Client: A glutamate stands out among the valines, threonines and serines on the strands of my target, CsgH, a curli-like amyloid fiber formation chaperone from Rhodobacterales.

Its sequence is: MRRLLSTLGLACTVLMSAGTSTATAQSAAAEISIIPTAQGVEIEGRVIGLDEGEVQAALTIVKSDSGGTSNLTQSRAIGIHRGERHVIGKTTLSIQPGGKLSVELSVTRDGAEIATAVSTFGP

My starting nanobody is: EVQLQASGGGLVQAGGSLRLSCAASRSDFSLPLYGWYRQAPGKQRELVASIFISGHTIYPDSVKGRFAISRDNAENTVYLQMNSLKPEDTAVYYCNTQDGNGKDFWGQGTQVTVSS

Structure prediction before any mutation:
Amino acid sequence: MRRLLSTLGLACTVLMSAGTSTATAQSAAAEISIIPTAQGVEIEGRVIGLDEGEVQAALTIVKSDSGGTSNLTQSRAIGIHRGERHVIGKTTLSIQPGGKLSVELSVTRDGAEIATAVSTFGP
Amino acid sequence: EVQLQASGGGLVQAGGSLRLSCAASRSDFSLPLYGWYRQAPGKQRELVASIFISGHTIYPDSVKGRFAISRDNAENTVYLQMNSLKPEDTAVYYCNTQDGNGKDFWGQGTQVTVSS
């Protein structure tokens, strides 16, 4: 019998059935960096392509302290390719002692979230 | 352009509960950030709750444990459940969202009055 999958030689054991999984494969990864600066932080959101296609990416920042709340959102459509890294936003914010940050990078395709990262800073 | 319609305010005795709703009139996909804010007379408007697309929530200490924000992306609606209400929660409550370009949209306020 010739199931000549490229996995031949592994006999891995077995049996590689003909169908590849049709389960949703991860198409992208999201990451956030928060780097201290002299008066606050620098925030960068990045999408790493794991397959091919068009996605929407949104970087959302909520900064809060006793004096109020600031919200920033940057989003764009990007074409991803395997192995490519896409910077979605790079923002410098001042932050007072005791301030809090919550940062989300969300990657969606066809209205469904396919990757996310959330990072928080402060008490 | 997003239009927000807030409802659910009213008069309630201390210790009571209210649920606020805010429906967005337009979006074929989830907006990045929803929030509830409140403003009492003579005070600045303050954040009460925020929620990301992921469902991650943010609360100031003054309401943490008493208020809960949630979102229904299929109906483009965000909710604020307010429990254990106190007279100091009396304010006009506003819902807010940002679009993908960071533009803010605000609903009309709904009055919440908590009597002792």
């Amino acid at each position: 019998m010739r199931r000549l999958l490229s996995t031949l030689g592994l006999a891995c054991t077995v049996l590689m059935s003909a169908g590849t999984s049709t389960a949703t494969a991860q198409s992208a990864a999201a990451e956030i960096s928060i780097i201290p600066t002299a008066q606050g932080v620098e925030i960068e959101g990045r999408v790493i392509g794991l397959d091919e296609g068009e996605v929407q990416a949104a970087l959302t920042i909520v900064k809060s302290d006793s004096g109020g709340t600031s919200n920033l959102t940057q989003s764009r459509a990007i074409g991803i390719h395997r192995g490519e890294r896409h910077v979605i936003g790079k923002t410098t914010l001042s932050i007072q002692p005791g301030g809090k940050l919550s940062v989300e990078l969300s990657v969606t395709r066809d209205g469904a979230e396919i990757a996310t990262a959330v990072s928080t800073f402060g008490p | 352009e997003v239009q927000l319609q807030a409802s659910g305010g009213g008069l309630v005795q201390a210790g009571g509960s209210l649920r606020l709703s805010c429906a967005a009139s337009r979006s074929d996909f989830s907006l990045p950030l929803y929030g509830w804010y409140r403003q009492a007379p003579g005070k600045q408007r303050e954040l009460v709750a925020s929620i990301f697309i992921s469902g991650h929530t943010i609360y100031p200490d003054s309401v943490k444990g008493r208020f809960a924000i949630s979102r229904d992306n299929a109906e483009n609606t965000v909710y604020l459940q307010m429990n254990s209400l106190k007279p100091e929660d009396t304010a006009v409550y506003y819902c807010n969202t940002q679009d993908g370009n960071g533009k803010d949209f605000w609903g009309q306020g709904t009055q919440v009055t908590v009597s002792s």

Consultant: That is target E104, numbering straight along each chain, with no antibody scheme. Every structure and binding effect here is computed, not measured. Each round mutates the baseline, the best binder so far.

Client: Binder F52, in CDR2, rests on target T60, V62, S102, V103 and E104. G100, in CDR3, pairs backbones with target S75. Could F to Y at position 52 with G to T at 100 tighten the hold?

Consultant: No, the predicted hold is far looser. No reliable pose emerges, and neither mutation can be singled out.

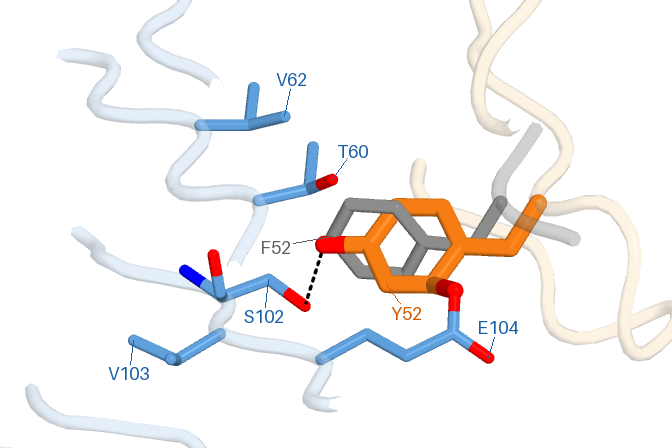
F to Y at 52 beside target T60, V62 and E104, with old side chains gray, new ones orange and target residues blue. In every panel, a dashed line is a polar contact in that particular model; the text goes by what most predictions agree on, which may be fewer bonds.

Client: Tell me what F to M at position 52 alone, against that same patch, does to affinity.

Consultant: It sharply lowers predicted affinity, leaving the pose uncertain. Flexible methionine probably cannot replace a flat ring spanning the strands.

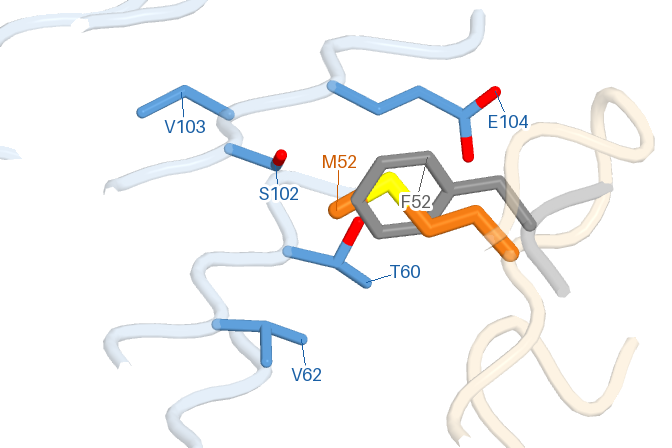
F to M at 52 near target T60, V62 and E104.

Client: Binder L33, in CDR1, lies against target T60, V62 and N71. What's the verdict on L to F at position 33 with G to A at 100, opposite S75?

Consultant: Unfavorable: much weaker predicted binding, with no dependable pose. The ring may crowd leucine's space, though two things change together.

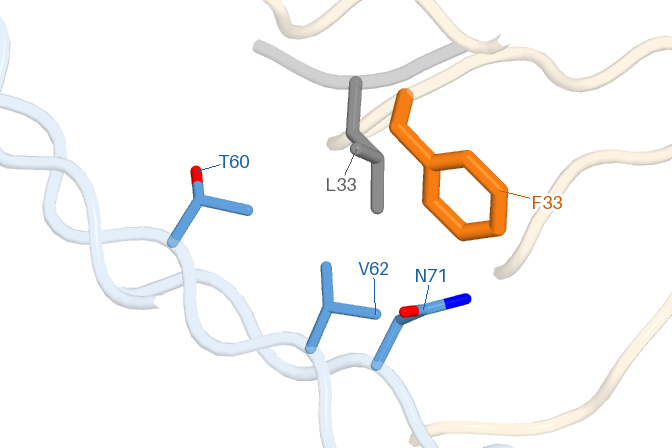
L to F at 33 near target T60, V62 and N71.

Client: In CDR3, N96 grazes target N71, while G100 and G102 pair backbones with target S75 and T73. Would you expect N to H at position 96, with G to A at 100 and 102, to help engagement?

Consultant: Yes, it should help, and this becomes the baseline. H96 still grazes N71, A100 hydrogen-bonds to S75 through its backbone, and A102 rests against T73. The contacts don't reveal which mutation helps.

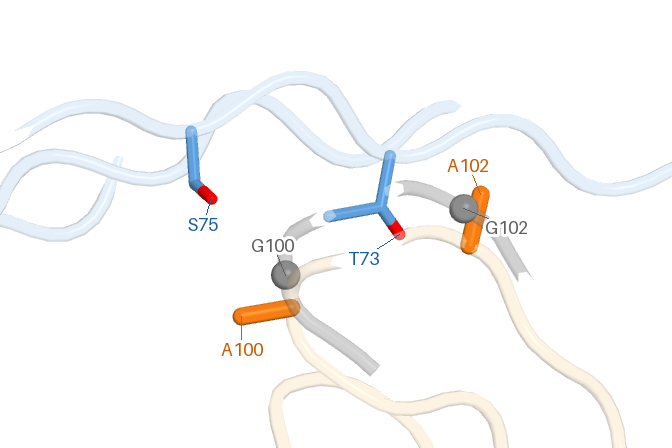
G to A at 100 and 102 near target T73 and S75.

Client: Beside F52 and its patch, I53 makes a backbone hydrogen bond to target E104. Is F to H at position 52 with I to L at 53 bad news?

Consultant: Yes, very bad news for predicted binding, and the pose is unresolved. Histidine may be too polar for the valine-containing patch, though it isn't tested alone.

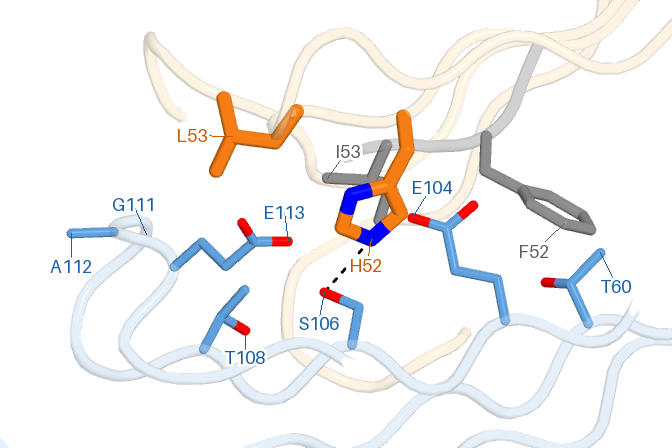
F to H at 52 and I to L at 53 near target T60, E104 and S106.

Client: H56, in CDR2, leans on target V118. Could H to G at position 56 tighten the hold?

Consultant: No, the modelled hold is far looser, without a trustworthy pose. Glycine leaves nothing to cover V118 and may slacken the loop.

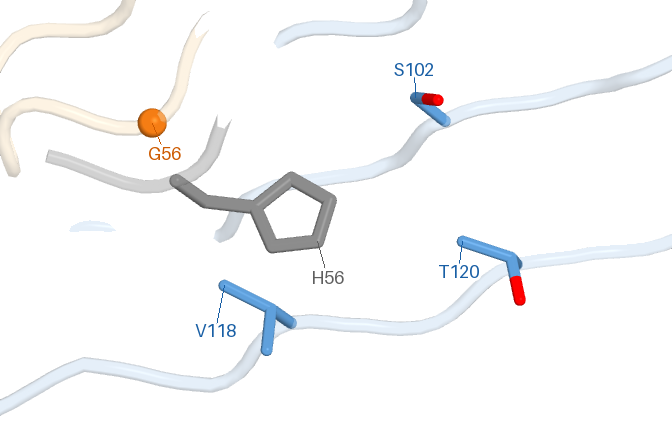
H to G at 56 near target S102, V118 and T120.

Client: Tell me what I to L at position 53 with A to G at 100 does. The old backbones bond to target E104 and S75, respectively.

Consultant: It raises predicted affinity, giving a new baseline. L53 keeps the E104 bond, while G100 and A102 pair backbones with S75 and T73. A salt bridge from binder D61 to target K100 is lost. Better strand pairing may compensate, but the credit can't be divided.

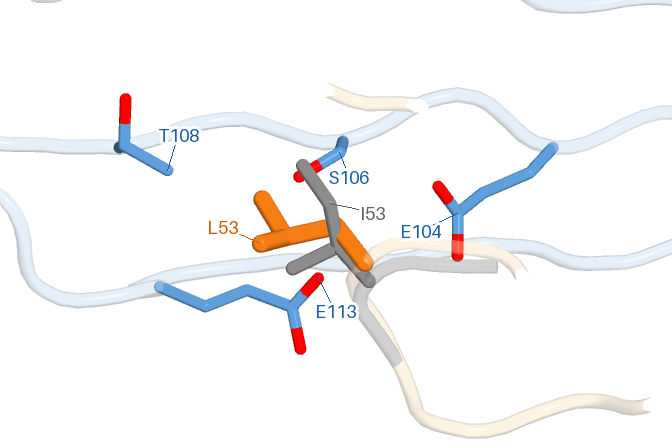
I to L at 53 near target E104, S106, T108 and E113.

Client: L33 and F52 share target T60 and V62, and L53 bonds to E104. What's the verdict on L to Y at position 33, F to I at 52 and L to I at 53?

Consultant: Unfavorable: far weaker predicted binding and no convincing pose. Reshaping both hydrophobic contacts plausibly spoils their fit.

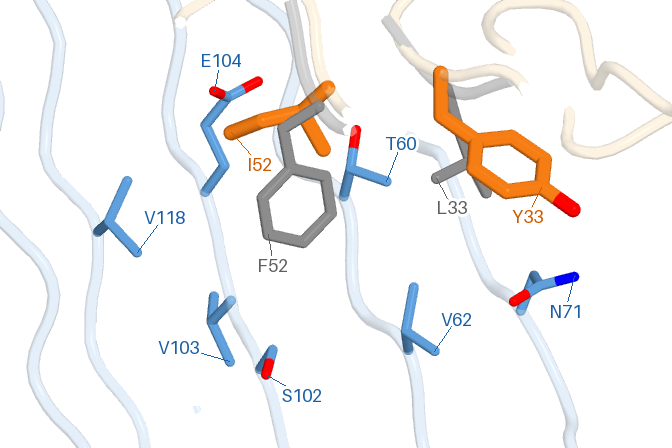
L to Y at 33 and F to I at 52, overlaid on the earlier pose, near target T60, V62 and N71.

Client: Binder A102 pairs backbones with target T73. Would you expect A to G at position 102 to help?

Consultant: Yes, it should, and the baseline takes it. G102 only brushes T73, but D61 regains its salt bridge to target K100, and G100 adds a hydrogen bond to S75. Glycine's freedom may let the loop settle better.

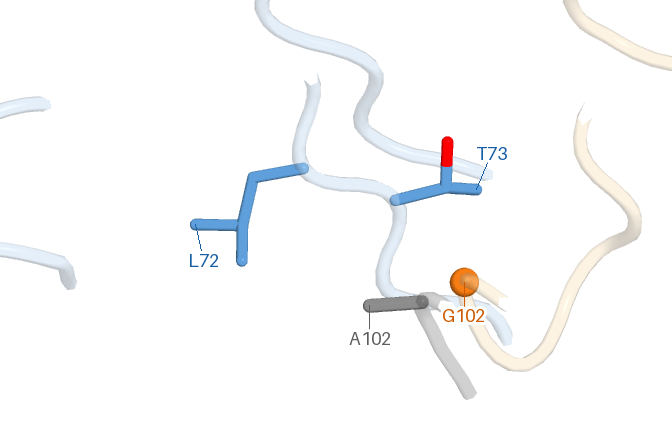
A to G at 102 near target L72 and T73.

Client: Is L to S at position 33, where leucine covers target T60, V62 and N71, bad news?

Consultant: Yes, predicted binding falls steeply. Serine just skims T60 and seems too small and polar to cover V62.

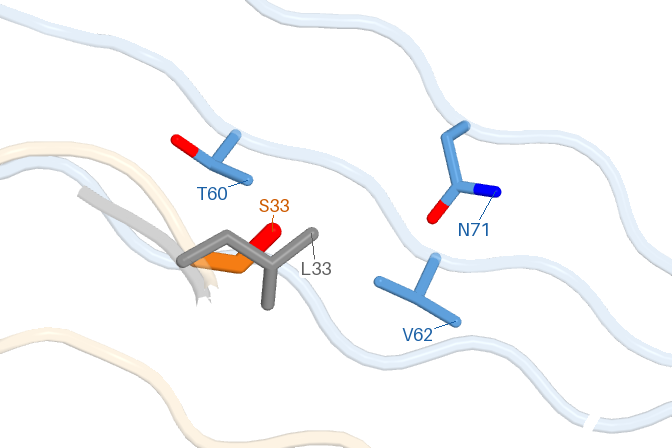
L to S at 33 near target T60, V62 and N71.

Client: S54, in CDR2, bonds to target E104 through both backbone and side chain. Could S to A at position 54 tighten the hold?

Consultant: No, the predicted hold is much looser. Only the backbone bond remains, suggesting that the hydroxyl is an important partner for the carboxylate.

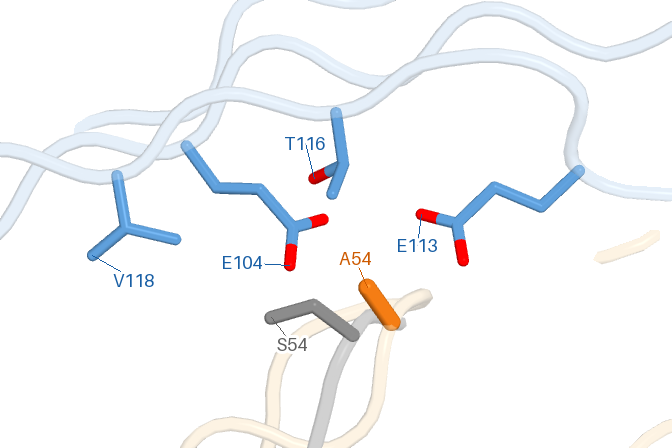
S to A at 54 near target E104, E113, T116 and V118.

Client: L53 bonds to target E104, and D99 grazes target T73. Tell me what L to P at position 53 with D to S at 99 does.

Consultant: It greatly lowers predicted affinity. S99 still grazes T73, but proline, lacking a backbone NH, loses the E104 bond, a likely cause. Binder P32, F52 and D61 also lose contacts with target T73, V103 and K100, respectively.

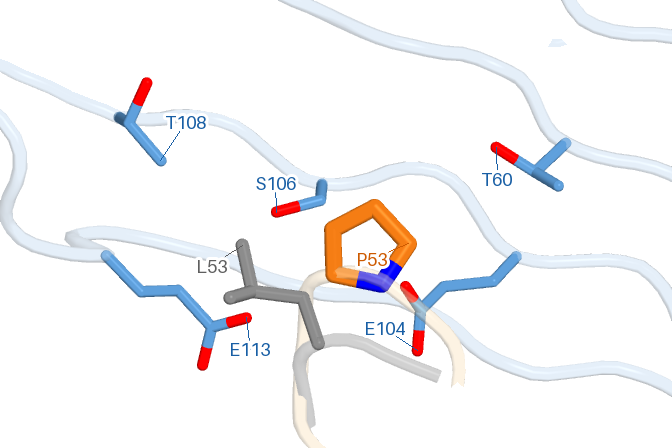
L to P at 53 near target T60, E104 and S106.

Client: From those same contacts, what's the verdict on L to V at position 53 with D to N at 99?

Consultant: Unfavorable: weaker predicted binding. The E104 bond and the light touch on T73 both survive, so the contacts don't explain it.

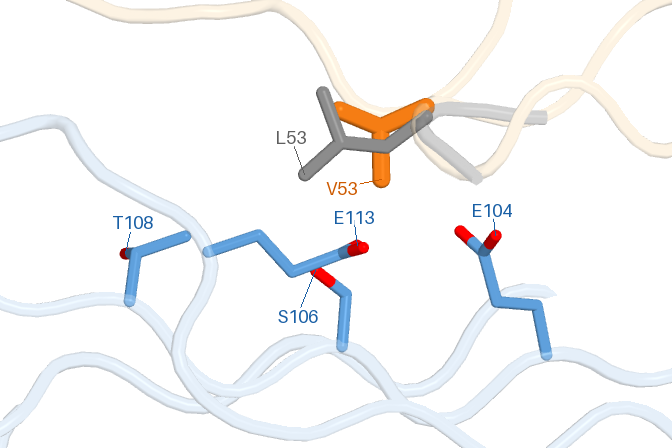
L to V at 53 near target E104, S106, T108 and E113.

Client: S30, in CDR1, brushes target G111, L53 bonds to E104, and G100 pairs with S75. Would you expect S to D at position 30, L to Q at 53 and G to R at 100 to help?

Consultant: No, it should hinder engagement severely. D30 and Q53 keep those contacts. R100 touches and bonds to S75 but loses the backbone pairing, and binder Q98 packs less against T73. Arginine may disturb the loop, though it isn't isolated.

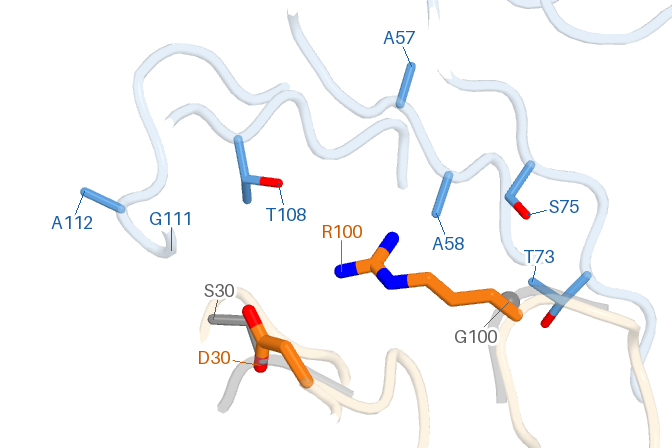
G to R at 100 and S to D at 30 near target T73, S75 and G111.

Client: S54 bonds twice to target E104, and N101 grazes T73 and S75. Is S to R at position 54 with N to H at 101 bad news?

Consultant: Yes, predicted binding is far weaker. H101 grazes only T73. R54 gains a salt bridge to target E113 and contact with T116, but loses the side-chain bond to E104. As with alanine, that loss may be what matters.

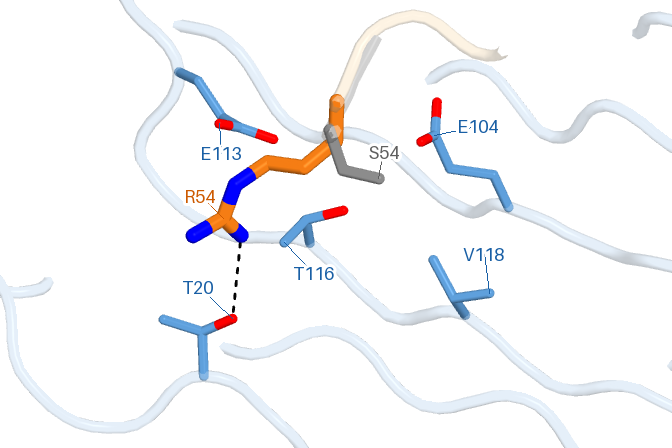
S to R at 54 near target E104, E113 and T116.

Client: Q98, in CDR3, lies against target N71 and T73, bonding to both backbones and the T73 side chain. Could Q to S at position 98 tighten the hold?

Consultant: No, the computed hold is looser. Serine only brushes T73, presumably too short to replace the amide's bonds.

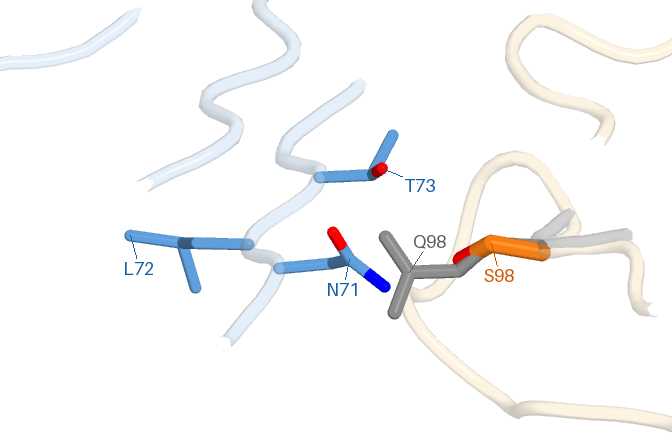
Q to S at 98 near target N71, L72 and T73.

Client: L33 covers target T60, V62 and N71, and G100 pairs with S75. Tell me what L to P at position 33 with G to A at 100 does.

Consultant: It sharply lowers predicted affinity, and no credible pose forms. Proline is the likelier cause, since alanine at 100 appears in an earlier improved design.

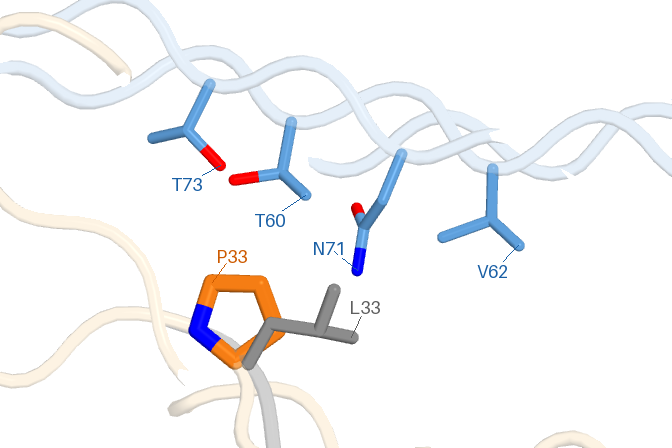
L to P at 33 near target T60, V62, N71 and T73.

Client: Which design comes out best?

Consultant: The baseline reached with A to G at position 102. Its predicted binding is far better than the start's, with a confidently modelled interface. Both CDR3 glycines are restored, so it differs only by I to L at 53 and N to H at 96, neither tested alone.

Its sequence is: EVQLQASGGGLVQAGGSLRLSCAASRSDFSLPLYGWYRQAPGKQRELVASIFLSGHTIYPDSVKGRFAISRDNAENTVYLQMNSLKPEDTAVYYCHTQDGNGKDFWGQGTQVTVSS

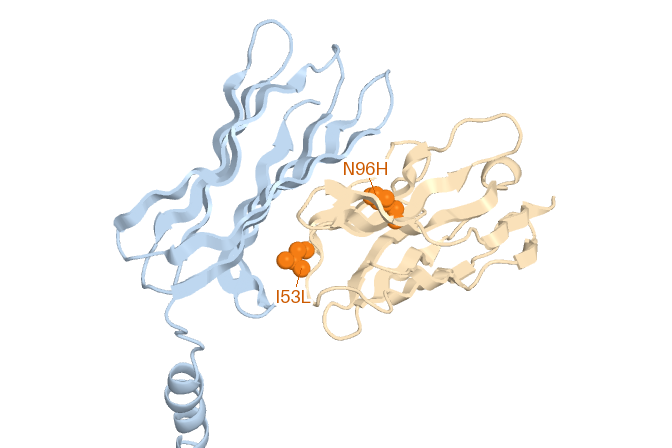
The final complex, with the target pale blue, the binder pale orange and side chains differing from the start as orange spheres.

Client: So what does this target want?

Consultant: The predictions favor leucine at binder position 33 and phenylalanine at 52 over target T60 and V62, with histidine at 56 covering V118. Target E104 is best met by a backbone NH at 53, leucine in the best design, and a serine hydroxyl at 54. Along target N71 to S75, they favor glutamine's long amide at 98 and glycines at 100 and 102, with H96 nearby. They argue against replacing L33 or F52, shortening 56 or 98, putting proline at 53, or trading the serine's bond to E104 for a salt bridge elsewhere.